# Mutating a nanobody against a radical enzyme activase

The target was the anaerobic ribonucleoside-triphosphate reductase activating protein of a Bacteroidia bacterium. Its site posed a mixed chemical problem: hydrophobic side chains lay among charged and polar groups on helices and adjoining loops. A binder had to cover the former without depriving the latter of hydrogen-bond partners.

Target sequence: MLKYTSFEIVFQEVPDEVTLAFSISNCPHRCINCHSAYLRDDVGIELTQLVITKLLDKYSGEVSCVCFMGGDANKDDLFDMASFVKQIGLRTAWYSGDNNISDDKFLSVFDYIKVGEYIEKLGGLKQKTTNQRLYKITDMQLEDMTYKFWEHI

Starting nanobody: QVQLVESGGGLVQAGGSLRLSCAVSGRIPSNRVLGWFRQAPGKEREFVATIVWRSGYTLYADSVKGRFTISRDTAKNMVFLQMNSLKIEDTALYYCAVANLRALVNSDDLDLVLYWGQGTQVTVSS

Predicted complex (target, then binder):
């Protein structure tokens, strides 16, 4: 099952979207000096369809996208939850710690996917040196949108 | 400020068909669901079908799956219920409703309904 420790409405993490983002626990990755290492634990609250719809009701349609920050340890549950969000007509995003997209089925349920493990010396998406990439998916095709994070650096 | 007006009810023999319509006045936010509920004499109002206004995704009560089809026309601001293979137990007053998105998960929770129509009677005879 997916569990989350926090949620936020974010405006920059998924370019051109107003995004409800969930910080997913039970992260399987062991990146050195990870700034979110507490997410490696099996902690937080079960992420359910009721949780998502309750939060969407609260924001009265201002949200355009739901982002799963993690979920790599529970990819079948992640796929199912992303499918639900897509069925209700919102865009979907995934921040994965994997270095590539493991299965093409995720291209069918995500509009945005970030890949790349955290490497401290290369930095995150806001650093031009980053190994991380944000893709926008249209018709099963990937467009690299990572430059959107560097437009004013 | 949203008003719902149902039409299309009437008397029909078992095995027959009816099409209900619901005209919605006012703006429906895209993150709402629209749906149909029904109330038979002496029973509580129960969920029949719902449709997500934004996407057209549908959910049905088990008792009507395969026989009823909900649809919407966003340009005309309308919701429909096609009822086929009608049974005597389908006899009820049918209500159009607008509800919170959570009704997609908790469809029997009537407190999630924001606006009710007046209802249209469907009577199925033997």
């Amino acid at each position: 099952m997916l569990k989350y420790t926090s949620f936020e409405i974010v405006f920059q993490e998924v370019p051109d979207e107003v995004t409800l983002a969930f910080s997913i626990s039970n992260c399987p990755h062991r990146c050195i000096n990870c700034h979110s290492a507490y997410l490696r634990d099996d902690v937080g609250i079960e992420l359910t369809q009721l949780v998502i719809t309750k939060l969407l009701d609260k924001y009265s349609g201002e949200v355009s996208c739901v982002c799963f920050m993690g979920g790599d340890a529970n990819k079948d549950d992640l796929f199912d939850m992303a499918s639900f969000v897509k069925q209700i007509g919102l865009r979907t995003a995934w921040y994965s710690g994997d270095n590539n997209i493991s299965d093409d089925k995720f291209l069918s349920v995500f509009d945005y996917i970030k890949v790349g493990e955290y490497i401290e010396k290369l930095g995150g998406l806001k650093q031009k040196t980053t190994n991380q990439r944000l893709y926008k998916i249209t018709d099963m095709q990937l467009e690299d949108m990572t430059y959107k994070f560097w437009e004013h650096i | 400020q949203v008003q719902l007006v149902e039409s299309g009810g009437g008397l029909v023999q078992a095995g027959g068909s009816l099409r209900l319509s619901c005209a919605v006045s006012g703006r429906i936010p895209s993150n709402r669901v629209l749906g149909w509920f029904r109330q038979a004499p002496g029973k509580e109002r129960e969920f029949v079908a719902t449709i997500v206004w934004r996407s057209g995704y549908t959910l049905y009560a088990d008792s009507v799956k395969g026989r009823f089809t909900i649809s919407r026309d966003t340009a005309k601001n309308m919701v429909f219920l096609q009822m086929n293979s009608l049974k005597i137990e389908d006899t009820a007053l049918y209500y159009c409703a607008v509800a919170n998105l959570r009704a997609l998960v908790n469809s029997d929770d009537l407190d999630l309904v924001l606006y009710w129509g007046q209802g249209t009677q469907v009577t199925v005879s033997s």

All structures were modeled, and the effects on binding are computed estimates that no experiment has checked. Numbering runs sequentially along each chain rather than by an antibody scheme. Every mutation was in the nanobody, and each variant was built on and compared with the current lead, initially the starting design.

## V52F+S55D+L101T

In CDR2, V52 and S55 lay against target I88, and S55 hydrogen-bonded to the target's Q87 backbone. In CDR3, L101 covered target T53, L56 and I88, its backbone bonding to D57. The variant ranked far lower and yielded no reliable pose. Added bulk, charge and polarity around one hydrophobic patch could each have contributed.

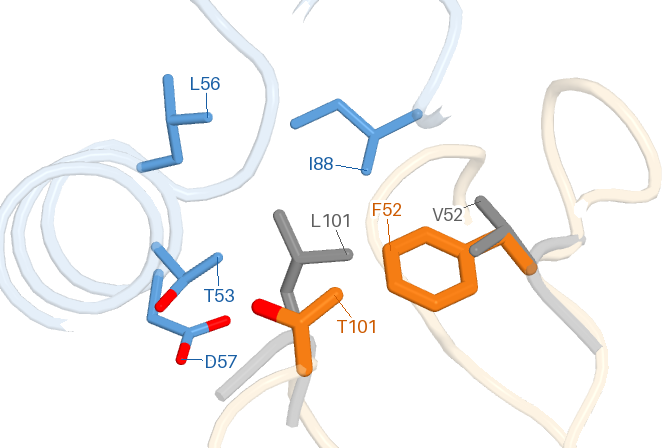
L101T and V52F laid onto the earlier pose near target T53, L56, D57 and I88, with old side chains gray, new ones orange and target residues blue. In every panel, a dashed line is a polar contact in that particular model; the discussion ignores those that don't recur across predictions.

## R102S

R102 in CDR3 stretched over target L50, T53 and K54, engaging D57 through both a salt bridge and a backbone hydrogen bond. The serine variant was predicted to bind more tightly and became the current lead. S102 kept the backbone bond and the T53 contact, and its hydroxyl bonded to D57. A short, easily ordered side chain may have been worth more than an exposed salt bridge.

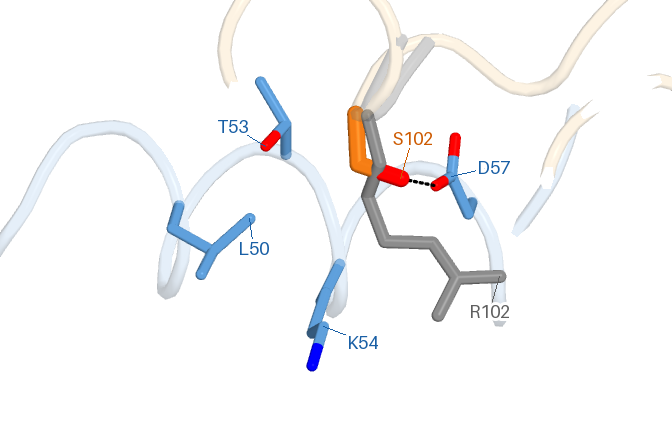
R102S with target L50, T53, K54 and D57.

## P29L+S107P

Neither P29 in CDR1 nor S107 in CDR3 touched the target consistently. The pair of mutations ranked higher and was carried forward. L29 reached target S60, while P107 made no lasting contact. Binder R54 gained target L90, and S102 traded its T53 packing for hydrogen bonds to T53 and the K54 backbone. The loops may have settled better, though neither mutation could be credited alone.

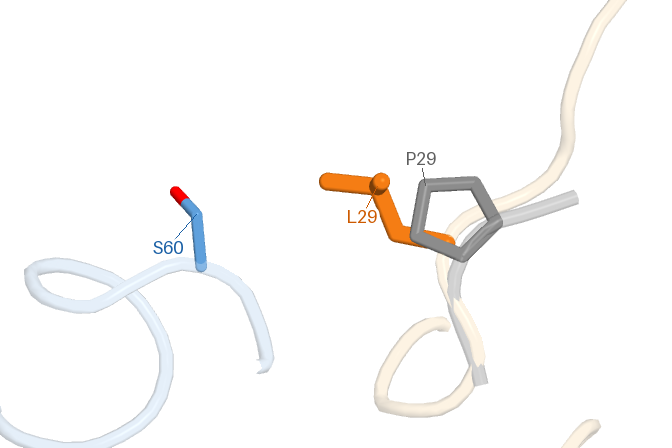
P29L beside target S60.

## R54I+L101A

R54 in CDR2 rested on target G89 and L90, and L101 on T53, L56 and I88. Predicted binding was much weaker. I54 only grazed the target, A101 no longer reached L56 or I88, and binder S55 and L104 lost their packing. Alanine probably left a hydrophobic gap, although R54I may have shared the blame.

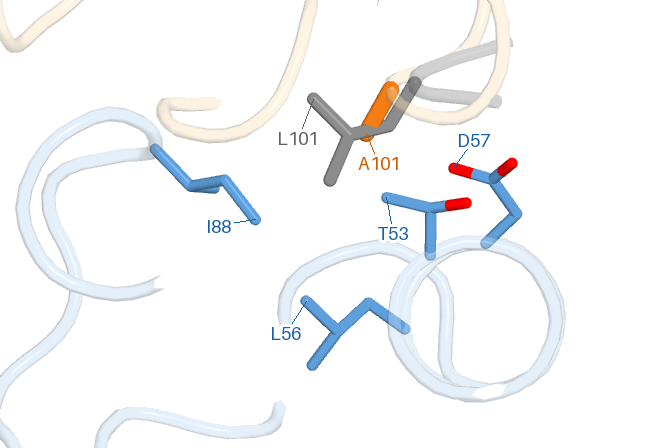
L101A with target T53, L56, D57 and I88.

## V33A+A99L+N100L

V33 in CDR1 and A99 in CDR3 had no persistent target contacts, whereas N100 leaned on target D57. The ranking was essentially unchanged, and the current lead stayed. L100 still met D57. Binder R32 gained a hydrogen bond to target S60, perhaps offsetting lost contacts, including the bond from N31 to the target's L56 backbone.

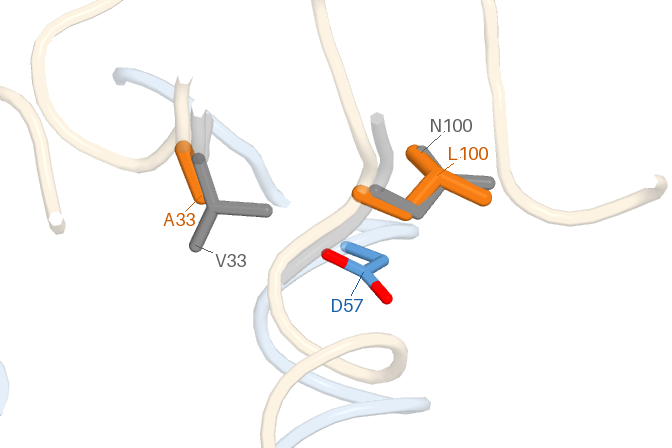
N100L and V33A, shown with target D57.

## S102Y

S102 hydrogen-bonded to target T53, D57 and the K54 backbone. With tyrosine there, the design ranked far lower. The ring lay across those residues without bonding to them, and binder L101 lost its backbone bond to D57. A new salt bridge from binder R32 to D57 did not compensate. Tyrosine's hydroxyl probably sat too far out to replace serine's.

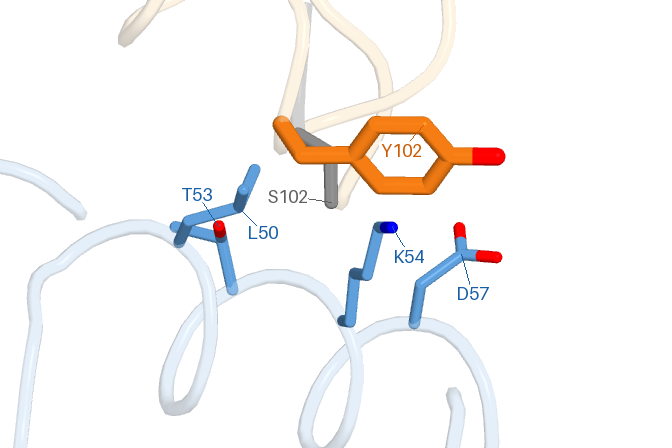
S102Y with target L50, T53, K54 and D57.

## S55P

S55 bonded to the target's Q87 backbone and touched I88. Proline was predicted to bind much more weakly. It contacted I88 and G89, but the Q87 bond disappeared, as did contacts from binder L29, N31 and V52. Proline cannot donate a hydrogen bond, and its rigid ring may also have reshaped CDR2.

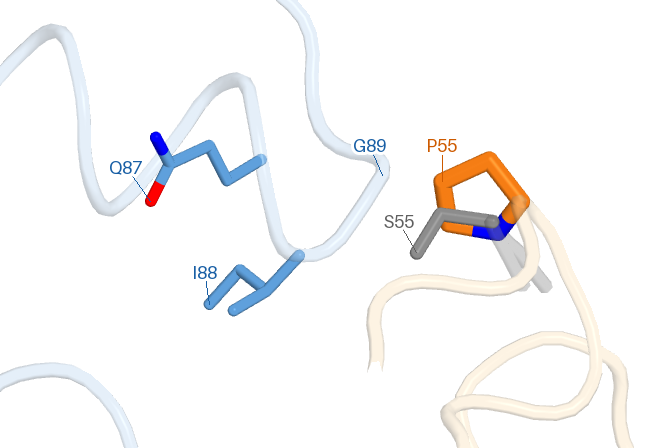
S55P with target Q87, I88 and G89.

## N31R+R54I

N31 in CDR1 bonded to the target's L56 backbone, while R54 covered G89 and L90. This combination ranked lower. R31 reached instead to the target's V63 backbone and L90, I54 merely brushed I88, and S102 lost its bonds to T53 and K54. The new contacts apparently did not repay those surrendered.

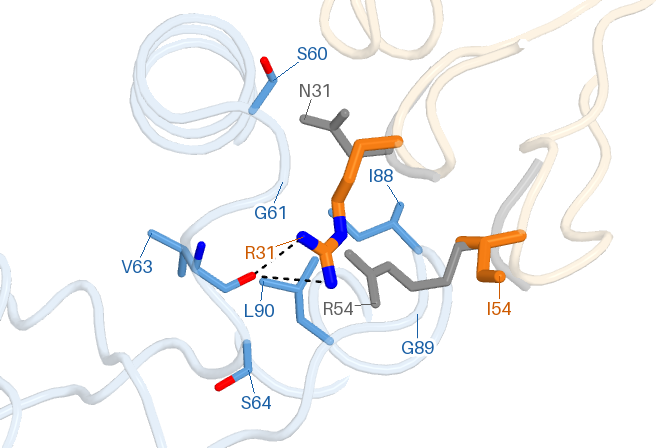
N31R and R54I near target S60, G61, V63, I88, G89 and L90.

## S102N

This mutation exchanged the hydroxyl that bonded to target T53, K54 and D57 for an amide. The variant fell far below the current lead. N102 touched T53 and K54 but kept only its backbone bond to D57. Polarity alone seemed insufficient, presumably because the longer side chain put its bonding atoms in the wrong place.

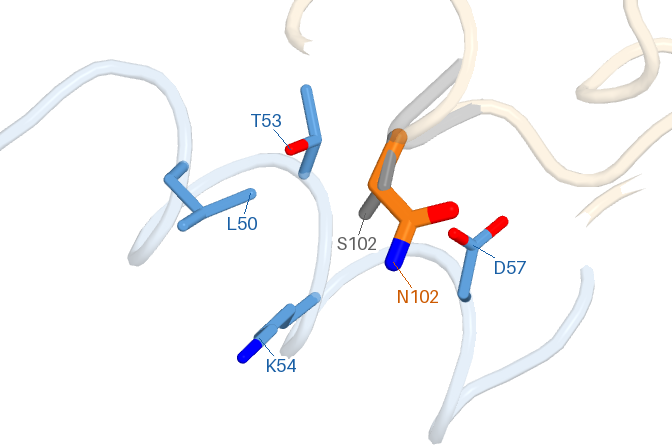
S102N with target L50, T53, K54 and D57.

## S55R+L101I+S102I

S55 held the target's Q87 backbone, L101 covered T53, L56 and I88, and S102 bonded around D57. Replacing them together gave a far lower rank and no trustworthy pose. Both serine hydroxyls were gone and the leucine's shape had changed, but no contacts were available to show which mattered most.

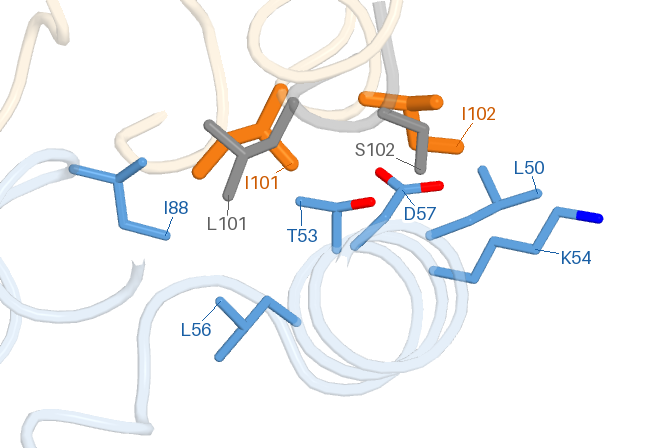
S102I and L101I with target L50, T53, K54, L56, D57 and I88.

## N100L+N106L+D108N

Within CDR3, N100 lay against target D57, N106 skimmed L50, and D108 made no regular contact. The variant was predicted to bind more tightly and became the current lead. L100 stayed on D57, L106 settled onto L50, and N108 remained out of contact. Covering the target's leucine was a plausible source of the gain, especially as N100L had appeared in a neutral variant, but no mutation was isolated.

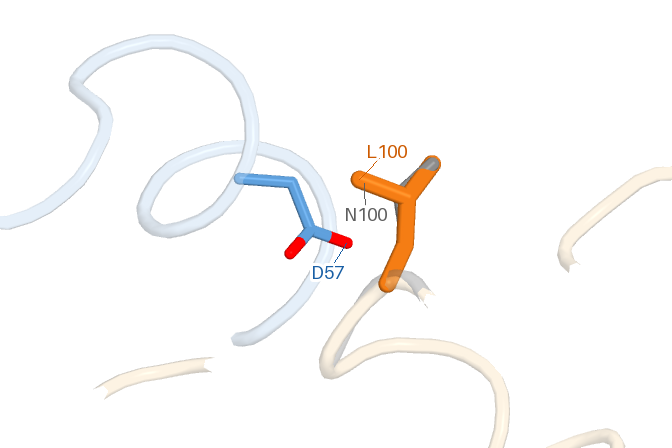
N100L beside target D57.

## V52T+S55T+V105T

V52 and S55 met target I88, with S55 also bonding to Q87, while V105 in CDR3 touched Q49 and L50. The threonine variant ranked much lower. T105 kept its contacts and T55 kept the Q87 bond, but positions 52, 55 and 101 all left I88, and L104 left target F84. Added polarity may have loosened this hydrophobic cluster.

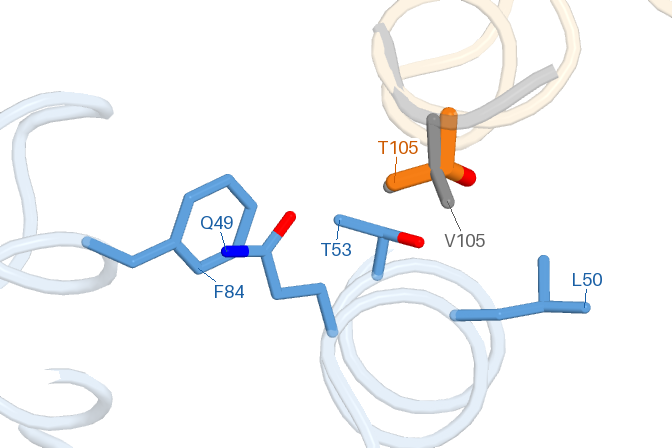
V105T with target Q49, L50, T53 and F84.

## L100G+S102Y+L106G

L100 rested on target D57, S102 bonded to T53, K54 and D57, and L106 covered L50. Modeled binding weakened sharply. G100 scarcely reached D57, G106 lost contact, and Y102 lay on L50 and K54 without side-chain hydrogen bonds. S102Y had already been costly alone, so the glycines' share was unclear.

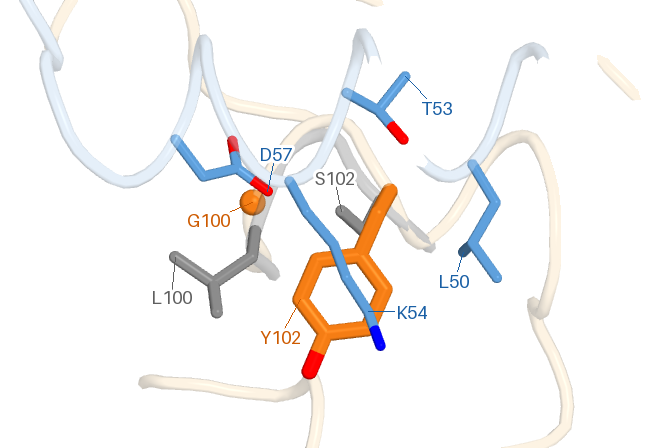
S102Y and L100G with target L50, T53, K54 and D57.

## S55T+S102I+L104F

S55 bonded to the target's Q87 backbone, S102 bonded around D57, and L104 in CDR3 sat against F84. The result ranked far lower. T55 retained the Q87 bond but left I88, I102 substituted packing for side-chain hydrogen bonds, and F104 made only glancing contact with F84 and I88. Larger side chains apparently did not make a closer fit.

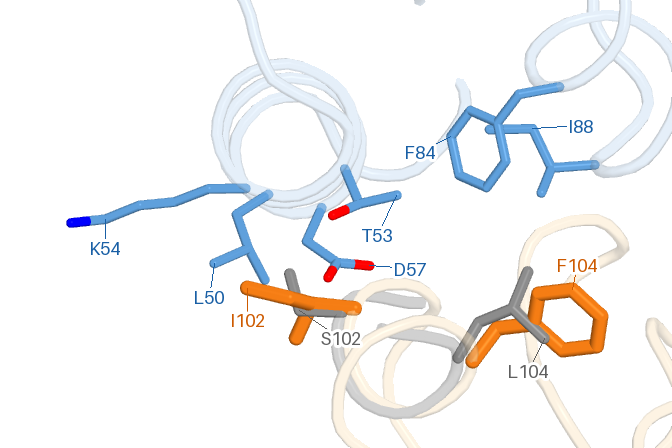
S102I and L104F with target L50, T53, K54, D57, F84 and I88.

## L101H+V105I

L101 spanned target T53, L56 and I88, and V105 touched Q49 and L50. Much weaker binding was predicted for the pair. I105 extended to target F84, which binder L104 lost, while H101 gave up L56 and I88. The polar ring seemed the likelier cause, though this variant could not separate the mutations.

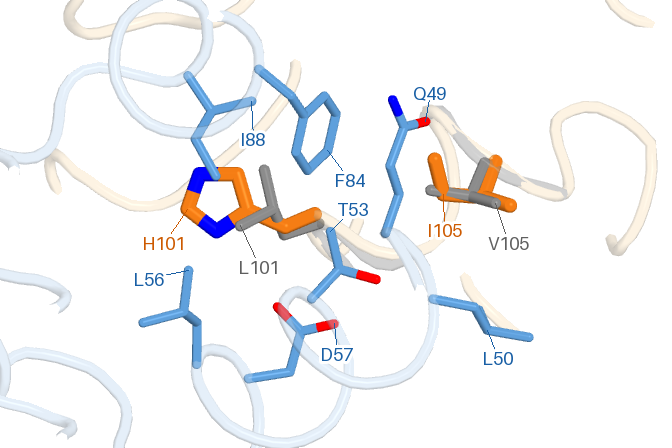
L101H and V105I with target Q49, L50, T53, L56, D57, F84 and I88.

## S102G

Glycine removed the side chain with which S102 bonded to target T53, K54 and D57. It ranked lower, though the drop was less severe than with tyrosine or asparagine. Only the backbone bond to D57 remained at this position. The comparison suggested that the hydroxyl contributed, and that an empty space cost less than an ill-fitting replacement.

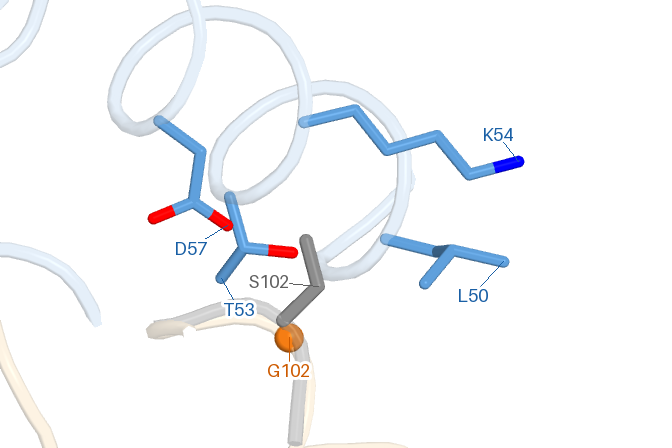
S102G with target L50, T53, K54 and D57.

## L101V+V105H

L101 lay over target T53, L56 and I88, and V105 over Q49 and L50. This variant placed far below the current lead. H105 added target F84, but V101 fell short of L56 and I88. S102 lost its T53 and K54 bonds, and binder R54 approached the like-charged target R91. Valine was probably too short, although histidine's effect was not isolated.

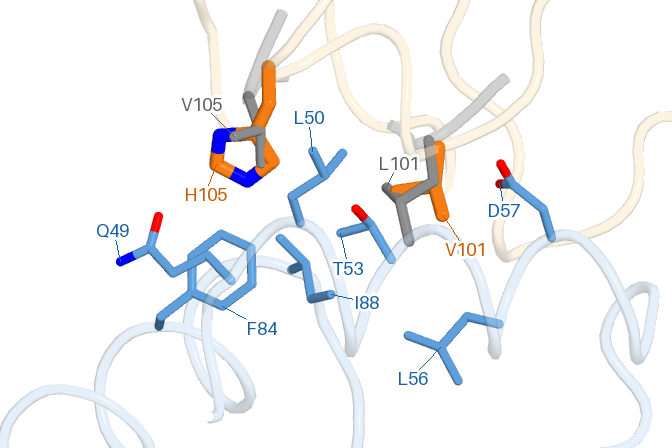
V105H and L101V with target Q49, L50, T53, L56, D57, F84 and I88.

## L101H

Here only L101 changed, at its contact with target T53, L56, I88 and D57. The variant was predicted to bind far more weakly. H101 touched T53 and L56 but lost I88 and the backbone bond to D57. Binder N31, S55 and L104 also lost contacts, and R54 neared target R91. Histidine alone thus sufficed for a large drop, suggesting that leucine's nonpolar shape helped seat the surrounding loops.

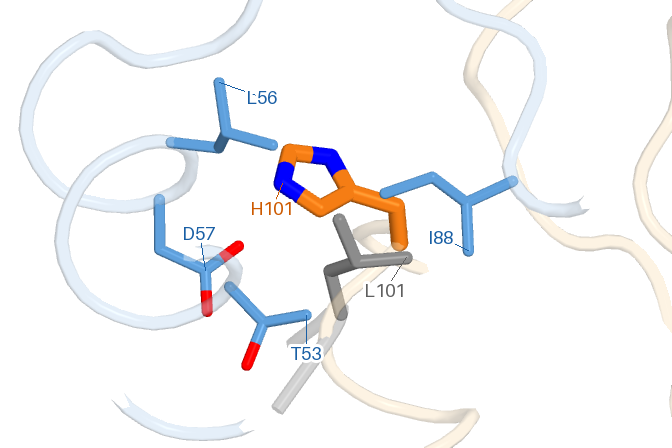
L101H with target T53, L56, D57 and I88.

## What this target wants from a binder

The best design carried P29L, N100L, R102S, N106L, S107P and D108N. It ranked far above the start and had a confidently modeled interface, although the contacts of L29 with target S60 and R54 with target L90 did not persist in it.

Final nanobody: QVQLVESGGGLVQAGGSLRLSCAVSGRILSNRVLGWFRQAPGKEREFVATIVWRSGYTLYADSVKGRFTISRDTAKNMVFLQMNSLKIEDTALYYCAVALLSALVLPNDLDLVLYWGQGTQVTVSS

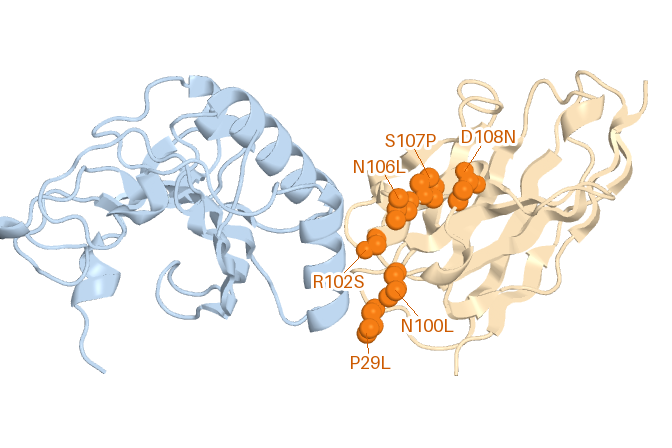
The final complex, with the target pale blue, the binder pale orange and side chains that differ from the start as orange spheres.

The predictions favored a CDR3 that paired hydrophobic coverage with precise hydrogen bonding. They favored leucine at binder position 101, spanning target T53, L56 and I88, and serine at 102, bonding to T53, D57 and the K54 backbone. Both also offered their backbones to D57. Aliphatic side chains flanked them, with L100 on target D57, L104 on F84, V105 on Q49 and L50, and L106 on L50, though these were changed only in combinations.

Outside CDR3, the favored design kept V52 and S55 against target I88, Y57 on Q87 and R54 on G89. Small polar residues bonded to the target's backbone, N31 at L56 and S55 at Q87.

The predictions argued most directly against histidine at 101, proline at 55, and enlarging or removing the serine side chain at 102. Combined mutations also cautioned against shortening L101 or adding polarity around target I88. Even a salt bridge to D57 was dispensable when a small hydroxyl fitted in its place.